A binding site built mostly from helices poses a problem of shape and solvation. Its nonpolar side chains lie among amides, charges and backbone groups, and a binder must fit that surface while compensating any polar group it cuts off from water. Here the surface belongs to NACHT, LRR and PYD domains-containing protein 1-like from Engraulis encrasicolus, possibly a single domain of it, and the binder is a nanobody.

Target sequence: METDQQNLNRGQDNSQMVAAYLEEKKPEHIQSVTEVMPIADLLLAQRVIGQETYAKIKAATTSQNQMRLLFDGLHAAGAQGKLAFCTILHAKHPHLMQELWPAPPQ

Starting nanobody: QVQLVESGGGLVQAGGSLRLSCAASGSTYIIFGMGWYRQAPGKQREVVATSVYEGPPIYADSVKGRFTISRDNDKNTVDLQMNNLKPEDTADYYCRALQFVSSGGIRAYWGQGTQVTVSS

Predicted starting complex, target first:
């Protein structure tokens, strides 16, 4: 209950919440995201990840290892890059995000 | 809770333009992403354009160069300018907003949709 009041704090809460979200949900993302390269392509274009990280992701043999490498790159990114990843993932896989964290009925 | 209301849909001839608007109301304080999706009859809902919090917008390949998304953070609105419309753009268009919840997840909110019909 008292946790909903903290959603009233704007940009600081987004920065803290995205980092906590990605830390907590890393195993679920590793297991659930099977088409990693379309996301990595966009993250490279957004300059969230660099060419070296992108090349490592492209070379990995499983989607799980691709996601682990992607998360390594996100760890170094600031809140802007982490928010971009969440936005891009939801844009590409909107049903996946519903399965991971279904919204309550409205 | 967040409510999203789309407007600006309608019937237009091929080559024409429409501007869709989406206004968010309610607990809009920490929306970090807003975007437009569309769903044609018999097809899955697909992303058309999405704003990225502090980065360039992302567009579907089929609309690049024709559609422009813009966001007004003060008004919590997101608009989609659609130029050079084609019959294949015919669909229901849905606004979507993303918000972090204190329980550690992301909540997505969807509008009711606005119909765009592009006649040949």
């Amino acid at each position: 209950m008292e946790t909903d009041q903290q959603n009233l704090n704007r940009g600081q809460d987004n920065s803290q919440m995205v980092a906590a979200y990605l830390e907590e949900k890393k195993p679920e993302h590793i297991q659930s995201v099977t088409e990693v390269m379309p996301i990595a392509d966009l993250l490279l274009a957004q300059r969230v990840i660099g060419q070296e990280t992108y090349a490592k992701i492209k070379a990995a043999t499983t989607s799980q290892n691709q996601m682990r490498l992607l998360f390594d790159g996100l760890h170094a990114a600031g809140a802007q890059g982490k928010l971009a990843f969440c936005t891009i993932l939801h844009a590409k896989h909107p049903h996946l995000m519903q399965e991971l964290w279904p919204a309550p009925p409205q | 809770q967040v409510q999203l209301v789309e407007s600006g849909g309608g019937l237009v001839q091929a080559g024409g333009s429409l501007r869709l608007s989406c206004a968010a109301s309610g607990s809009t304080y920490i929306i970090f992403g807003m975007g437009w999706y569309r769903q044609a009859p018999g097809k899955q809902r697909e992303v058309v354009a999405t704003s990225v919090y502090e980065g360039p917008p992302i567009y579907a390949d089929s609309v690049k160069g024709r559609f422009t998304i813009s966001r007004d953070n003060d008004k919590n609105t997101v608009d989609l300018q659609m130029n050079n419309l084609k019959p294949e753009d015919t669909a229901d268009y849905y606004c979507r907003a993303l918000q972090f919840v204190s329980s550690g997840g992301i909540r997505a909110y969807w509008g009711q949709g606005t119909q765009v019909t592009v006649s040949s």

All structures and effects on binding are computed rather than measured, resting on a model's assessment of the predicted interface. Residues are numbered sequentially along each chain, without an antibody numbering scheme. Each variant is made from, and compared with, the best design so far, called the reference.

## Variant 1: L98Q

L98, in the binder's CDR3, rests against target H90. Replacing it with glutamine is predicted to weaken binding greatly. No reliable pose emerges, so the cause is uncertain, but an amide may be costly to bury where a hydrocarbon sat.

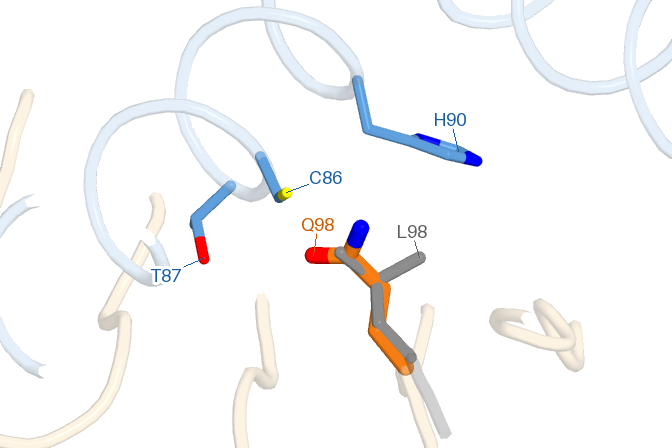
L98Q laid onto the earlier design's pose, with the old side chain gray, the new one orange and target C86, T87 and H90 blue. Dashes in these pictures mark polar contacts in a single prediction; the text follows the consensus of the predictions, so the two can differ.

## Variant 2: F32L

In CDR1, F32 lies against target L83 and C86. Leucine keeps the position nonpolar, and the prediction is much weaker binding. The complex cannot be modelled with confidence; plausibly, leucine lacks the reach and broad face of the ring.

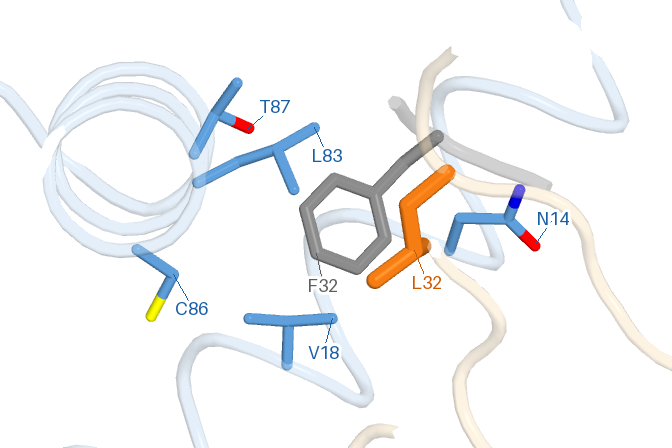
F32L with target N14, V18, L83, C86 and T87.

## Variant 3: L98F

This edit exchanges the binder leucine beside target H90 for phenylalanine. It is predicted to weaken binding. F98 still meets H90, but binder R96 loses its hydrogen bond and packing with that histidine, and framework V47 leaves target A91. The larger ring may disturb its neighbours.

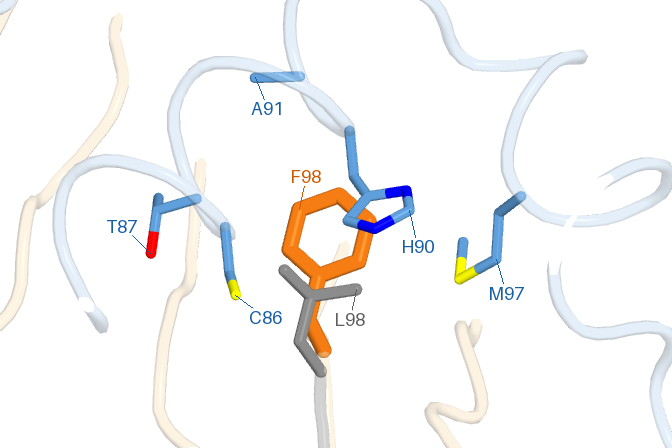
L98F among target C86, T87, H90, A91 and M97.

## Variant 4: L98H

Histidine, a polar ring, now replaces binder L98 against target H90. Predicted binding weakens sharply. H98 both touches and hydrogen-bonds to H90, and binder V52 reaches target T87, while binder A108 loses H90. A new hydrogen bond need not repay the cost of shedding water, and the three replacements together suggest a preference for a nonpolar side chain of moderate size.

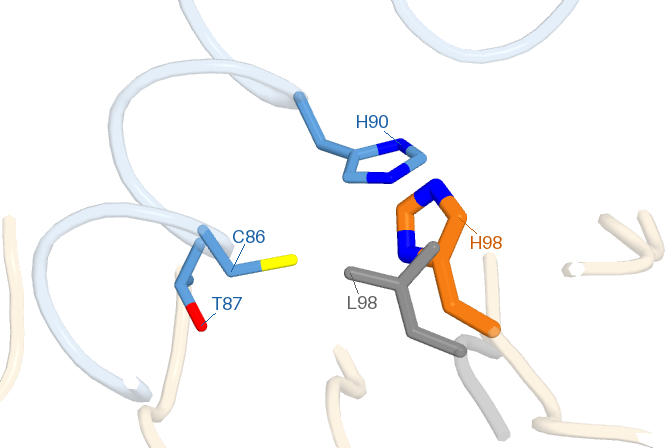
L98H beside target C86, T87 and H90.

## Variant 5: A108Y

A108 of CDR3 also touches target H90, with only a methyl group for a side chain. Tyrosine here is predicted to weaken binding severely. There is no trustworthy pose to inspect, though crowding is a reasonable guess for so large an increase in volume.

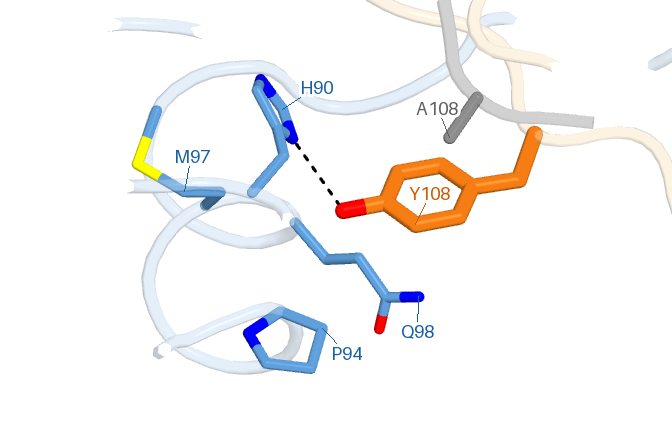
A108Y with target H90, P94, M97 and Q98.

## Variant 6: I30Q

I30 in CDR1 only grazes target D13 and N14. The change to glutamine is predicted to strengthen binding, and this variant becomes the reference. Q30 settles against D13, probably because an amide suits these polar surroundings better than a hydrocarbon does. Among other adjustments, binder I106 trades target M97 for H90, and binder R96 moves its hydrogen bond to the H90 backbone, so the benefit may not be wholly local.

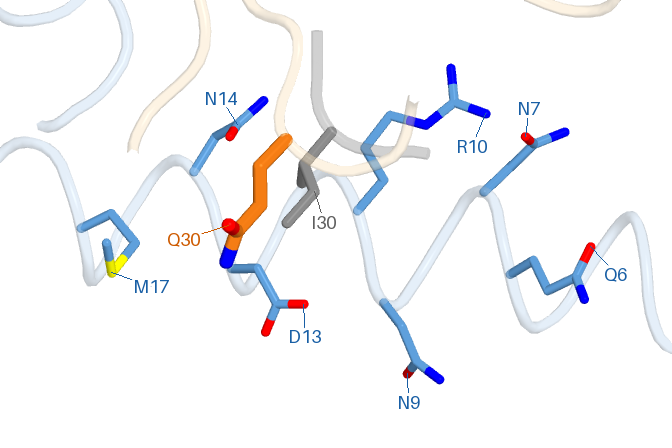
I30Q near target N9, R10, D13, N14 and M17.

## Variant 7: F100W

F100 of CDR3 sits in a hydrophobic cluster formed by target M17, V18, Y21 and L83. Enlarging it to tryptophan gives far weaker predicted binding. W100 keeps those partners and adds target N14, while binder R96 stops packing against target H90. The contacts hardly explain so large a loss, though the bigger ring may fit with strain.

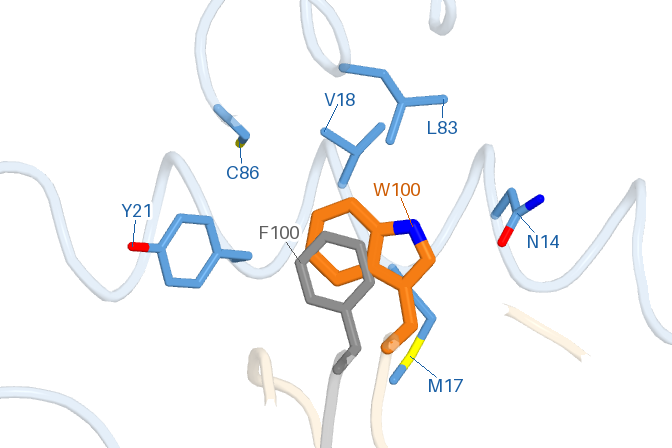
F100W among target N14, M17, V18, Y21 and L83.

## Variant 8: F32H

Histidine offers a smaller, polar ring in place of binder F32, which covers target L83 and C86. Binding is predicted to weaken greatly. H32 retains only L83, and the nanobody shifts: its Q30 gains a hydrogen bond to target N14, but its Y53 and F100 lose target L83 and Y21, respectively. Aromatic character alone appears insufficient here.

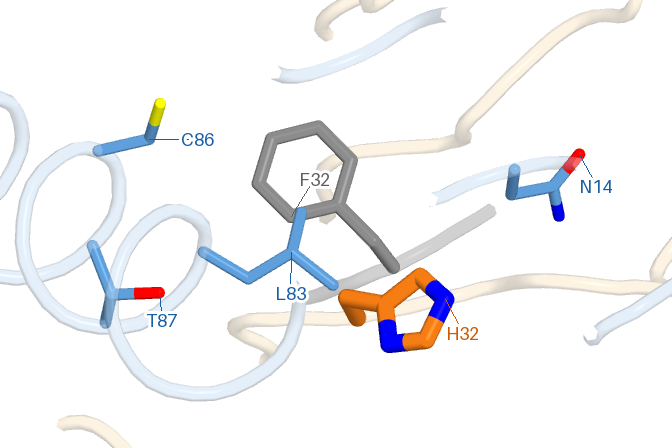
F32H with target N14, L83, C86 and T87.

## Variant 9: I106V

In the reference, I106 of CDR3 contacts target Y21, C86 and H90. Valine, shorter by one carbon, is predicted to weaken binding. V106 touches target M97 instead, which suggests that isoleucine's extra length helps it span its partners.

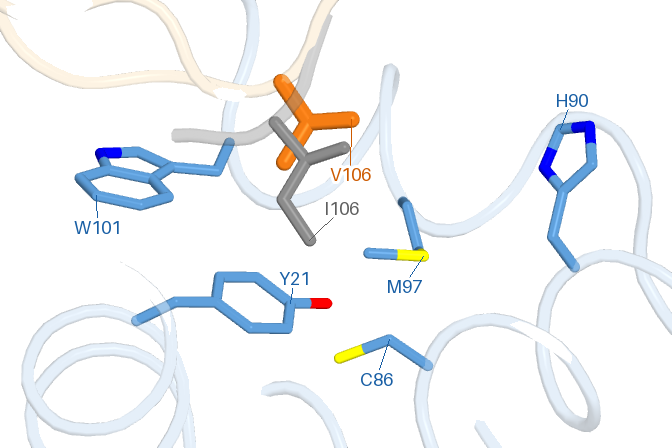
I106V with target Y21, C86, H90, M97 and W101.

## Variant 10: P56R

P56 in CDR2 hydrogen-bonds through its backbone to target Q46. With arginine there, predicted binding strengthens, and the reference now carries I30Q/P56R. R56 preserves the backbone bond and adds a hydrogen bond to the backbone of target A45. That added bond may outweigh both the nearby like charge of target R47 and the loss of packing between binder R96 and target H90.

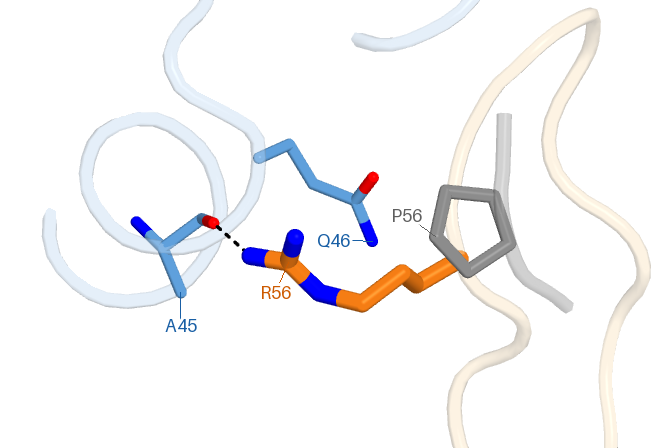
P56R beside target A45 and Q46.

## Variant 11: G104S

Binder G104, in CDR3, lies at the fringe of target Y21, E24 and K25. Serine leaves predicted binding essentially unchanged and is not carried forward. S104 remains just as peripheral. Elsewhere, binder R96 and S103 gain target P94 and A20, respectively, while framework W110 loses target P104 and P105, changes that may offset one another.

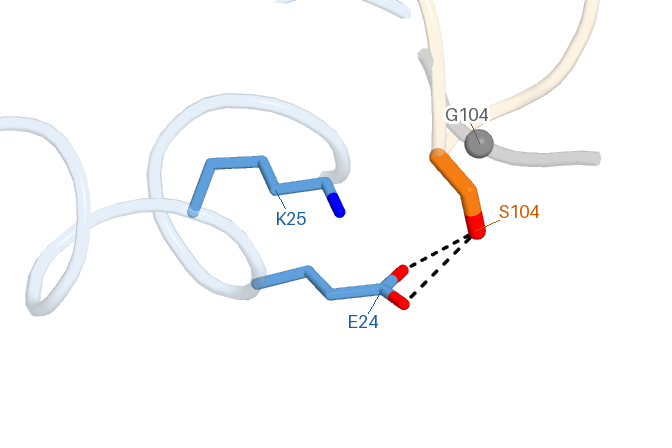
G104S near target E24 and K25.

## Variant 12: G105R

The adjacent binder glycine, G105, makes only glancing contact with target Y21. An arginine in its place is predicted to weaken binding. R105 engages Y21 no more closely, while binder Y53 loses target Q80 and binder W110 loses target P104 and P105. The long side chain may perturb the loop without finding a partner.

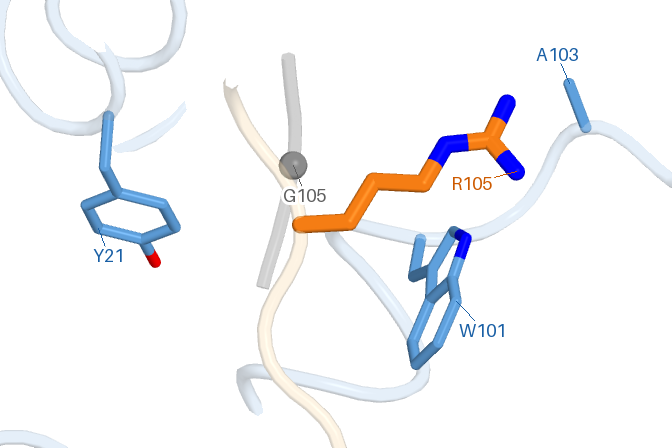
G105R with target Y21, W101 and A103.

## Variant 13: G55Q

G55 in CDR2 brushes target Q46 and Q80. Glutamine brings a large predicted weakening of binding, and the model finds no dependable placement for the nanobody. Glycine may be needed for lack of room, or because it permits backbone angles that other residues resist.

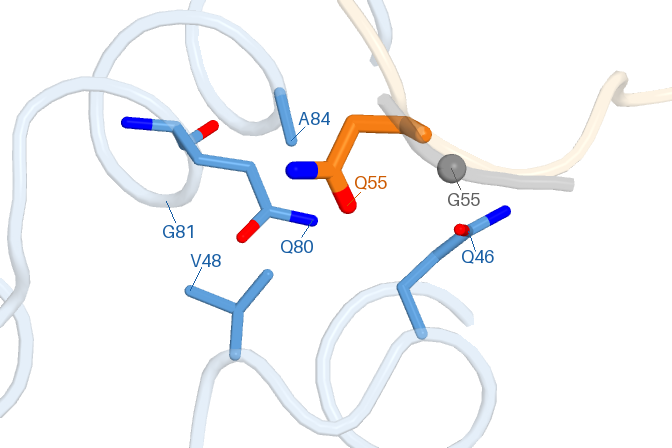
G55Q laid onto the earlier design's pose, with target Q46, V48, Q80, G81 and A84.

## Variant 14: I106Y

Tyrosine replaces binder I106 amid target Y21, C86 and H90. The edit is predicted to weaken binding greatly. In a shifted pose, Y106 touches target H90, M97, Q98 and W101 and hydrogen-bonds to the Q98 backbone, but binder F32 leaves target L83 and C86. The ring seems to find room only at the expense of the existing fit.

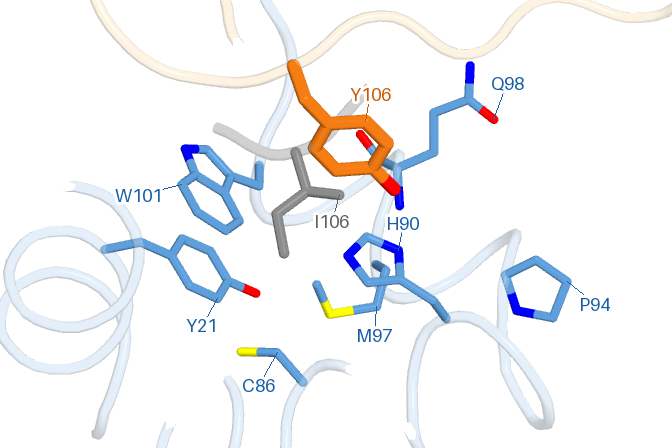
I106Y among target Y21, C86, H90, M97, Q98 and W101.

## Variant 15: Y29S

Y29 of CDR1 lies along target N9 and R10 and hydrogen-bonds to the N9 backbone. Trimming it to serine makes little difference to predicted binding, so the reference keeps tyrosine. S29 has no persistent target contact; binder R96 gains target P94, and binder W110 loses target P104 and P105. The tyrosine's interactions may be worth little more than those with water.

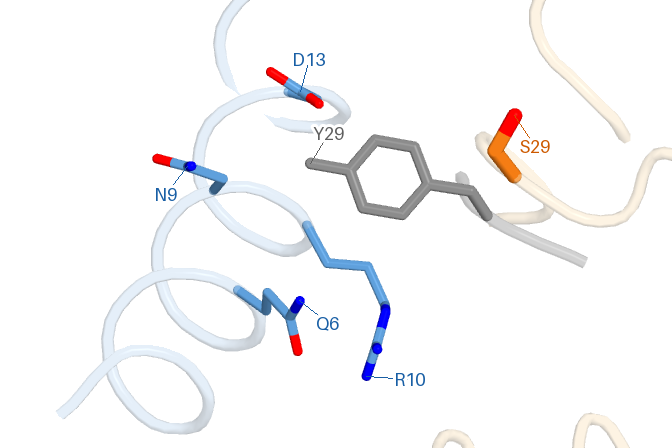
Y29S near target Q6, N9, R10 and D13.

## Variant 16: F32V

This edit puts a short, branched valine where binder F32 meets target L83 and C86. Much weaker binding is predicted. The pose moves, V32 contacts target N14 and V18 instead, and CDR2 loses its packing against target Q80 and its bond to target A45. As with leucine and histidine, the likely shortfall is the absence of a large nonpolar ring.

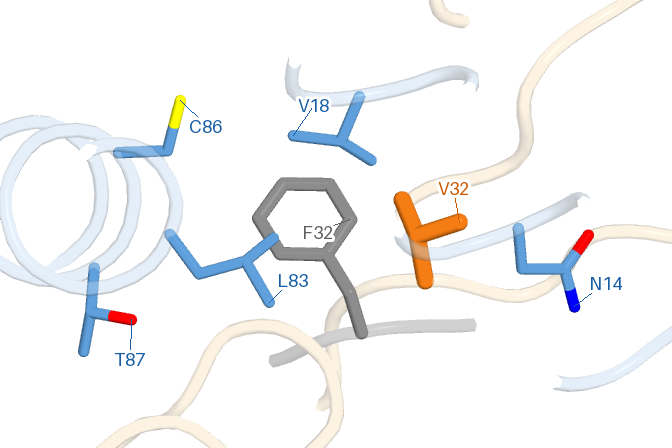
F32V with target N14, V18, L83, C86 and T87.

## Variant 17: I106A

Alanine removes most of the binder side chain that touches target Y21, C86 and H90. Predicted binding falls steeply. The nanobody repositions, with A106 lying against target W101 and forming a backbone-to-backbone hydrogen bond with it, while binder F32 loses target L83 and C86. Since both smaller and larger residues fare worse, position 106 probably depends on a close match of shape.

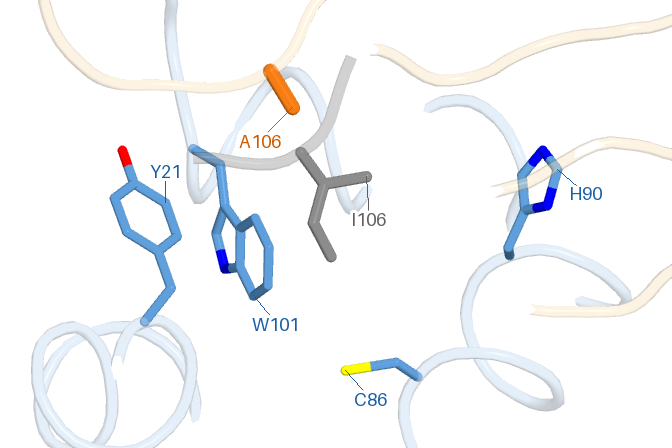
I106A with target Y21, C86, H90 and W101.

## Variant 18: I58L

I58 in CDR2 rests on target L42 and I88. Its isomer leucine is predicted to bind about equally well and is not adopted. L58 keeps only L42, and binder W110 loses target P104 and P105. This patch appears to tolerate different branching when size and hydrophobicity are preserved.

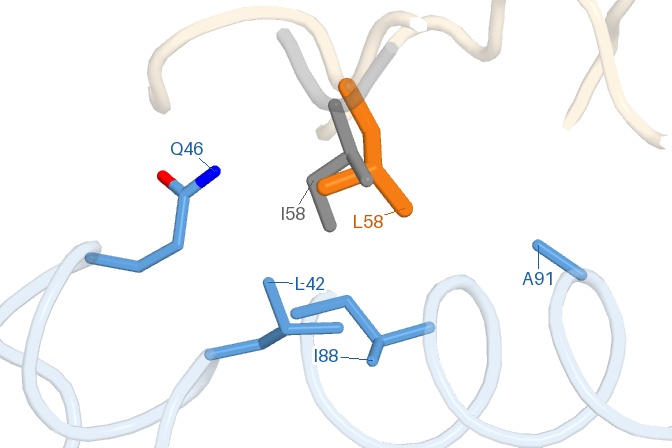
I58L beside target L42, Q46, I88 and A91.

## Variant 19: I106V

Valine again replaces binder I106 against target Y21, C86 and H90, now in a reference that includes R56. It is predicted to weaken binding greatly. The pose shifts, V106 meets target M97 and W101 with a backbone hydrogen bond to the latter, and binder R96 loses its bond to target H90. The penalty is larger than in variant 9, suggesting that an edit's cost depends on the surrounding sequence.

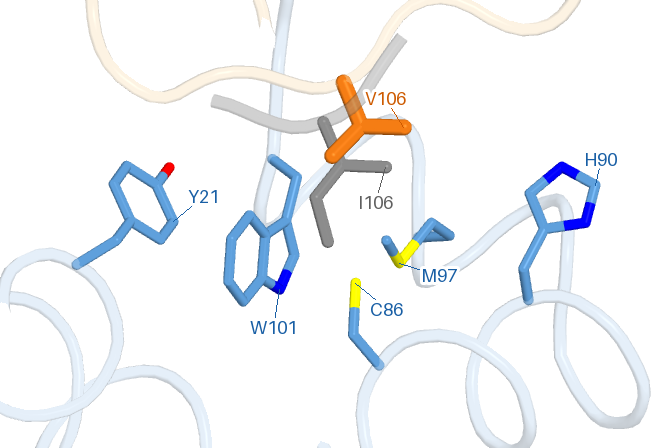
I106V among target Y21, C86, H90, M97 and W101.

## What this target wants from a binder

The best design overall is I30Q/P56R. It is predicted to bind more strongly than the starting nanobody, with moderate confidence in the modelled interface.

Final nanobody: QVQLVESGGGLVQAGGSLRLSCAASGSTYQIFGMGWYRQAPGKQREVVATSVYEGRPIYADSVKGRFTISRDNDKNTVDLQMNNLKPEDTADYYCRALQFVSSGGIRAYWGQGTQVTVSS

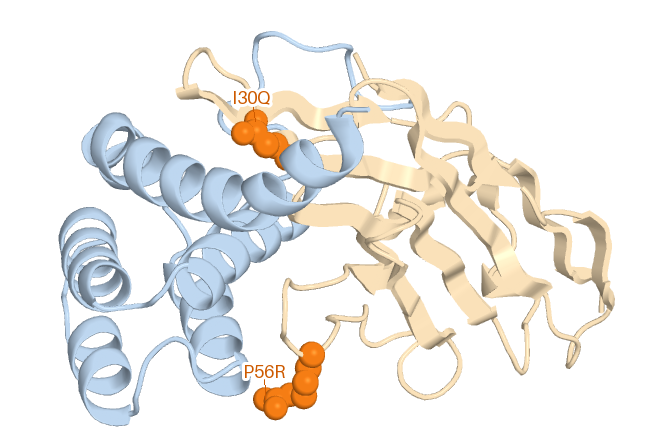
The whole final complex, with the target pale blue, the binder pale orange and the side chains changed by I30Q/P56R as orange spheres.

The predictions favor a closely fitted nonpolar core. On the binder, this means phenylalanine at 32 against target L83 and C86, phenylalanine at 100 against target M17, V18, Y21 and L83, leucine at 98 against target H90, and isoleucine at 106 spanning target Y21, C86 and H90. Every replacement tried at these positions weakens predicted binding, even the conservative ones.

Around that core, the predictions favor polar side chains with a partner in reach: glutamine at binder position 30 beside target D13, and arginine at 56 bonding to the backbone of target A45. Binder positions 29, 58 and 104 each tolerate the one alternative tried, without a gain.

The changes to avoid are polar residues at binder positions 32 and 98, resizing of the core side chains, and added bulk at binder G55, G105 or A108. New contacts alone are a poor guide, since every variant that gains them by shifting the pose is predicted to bind far more weakly.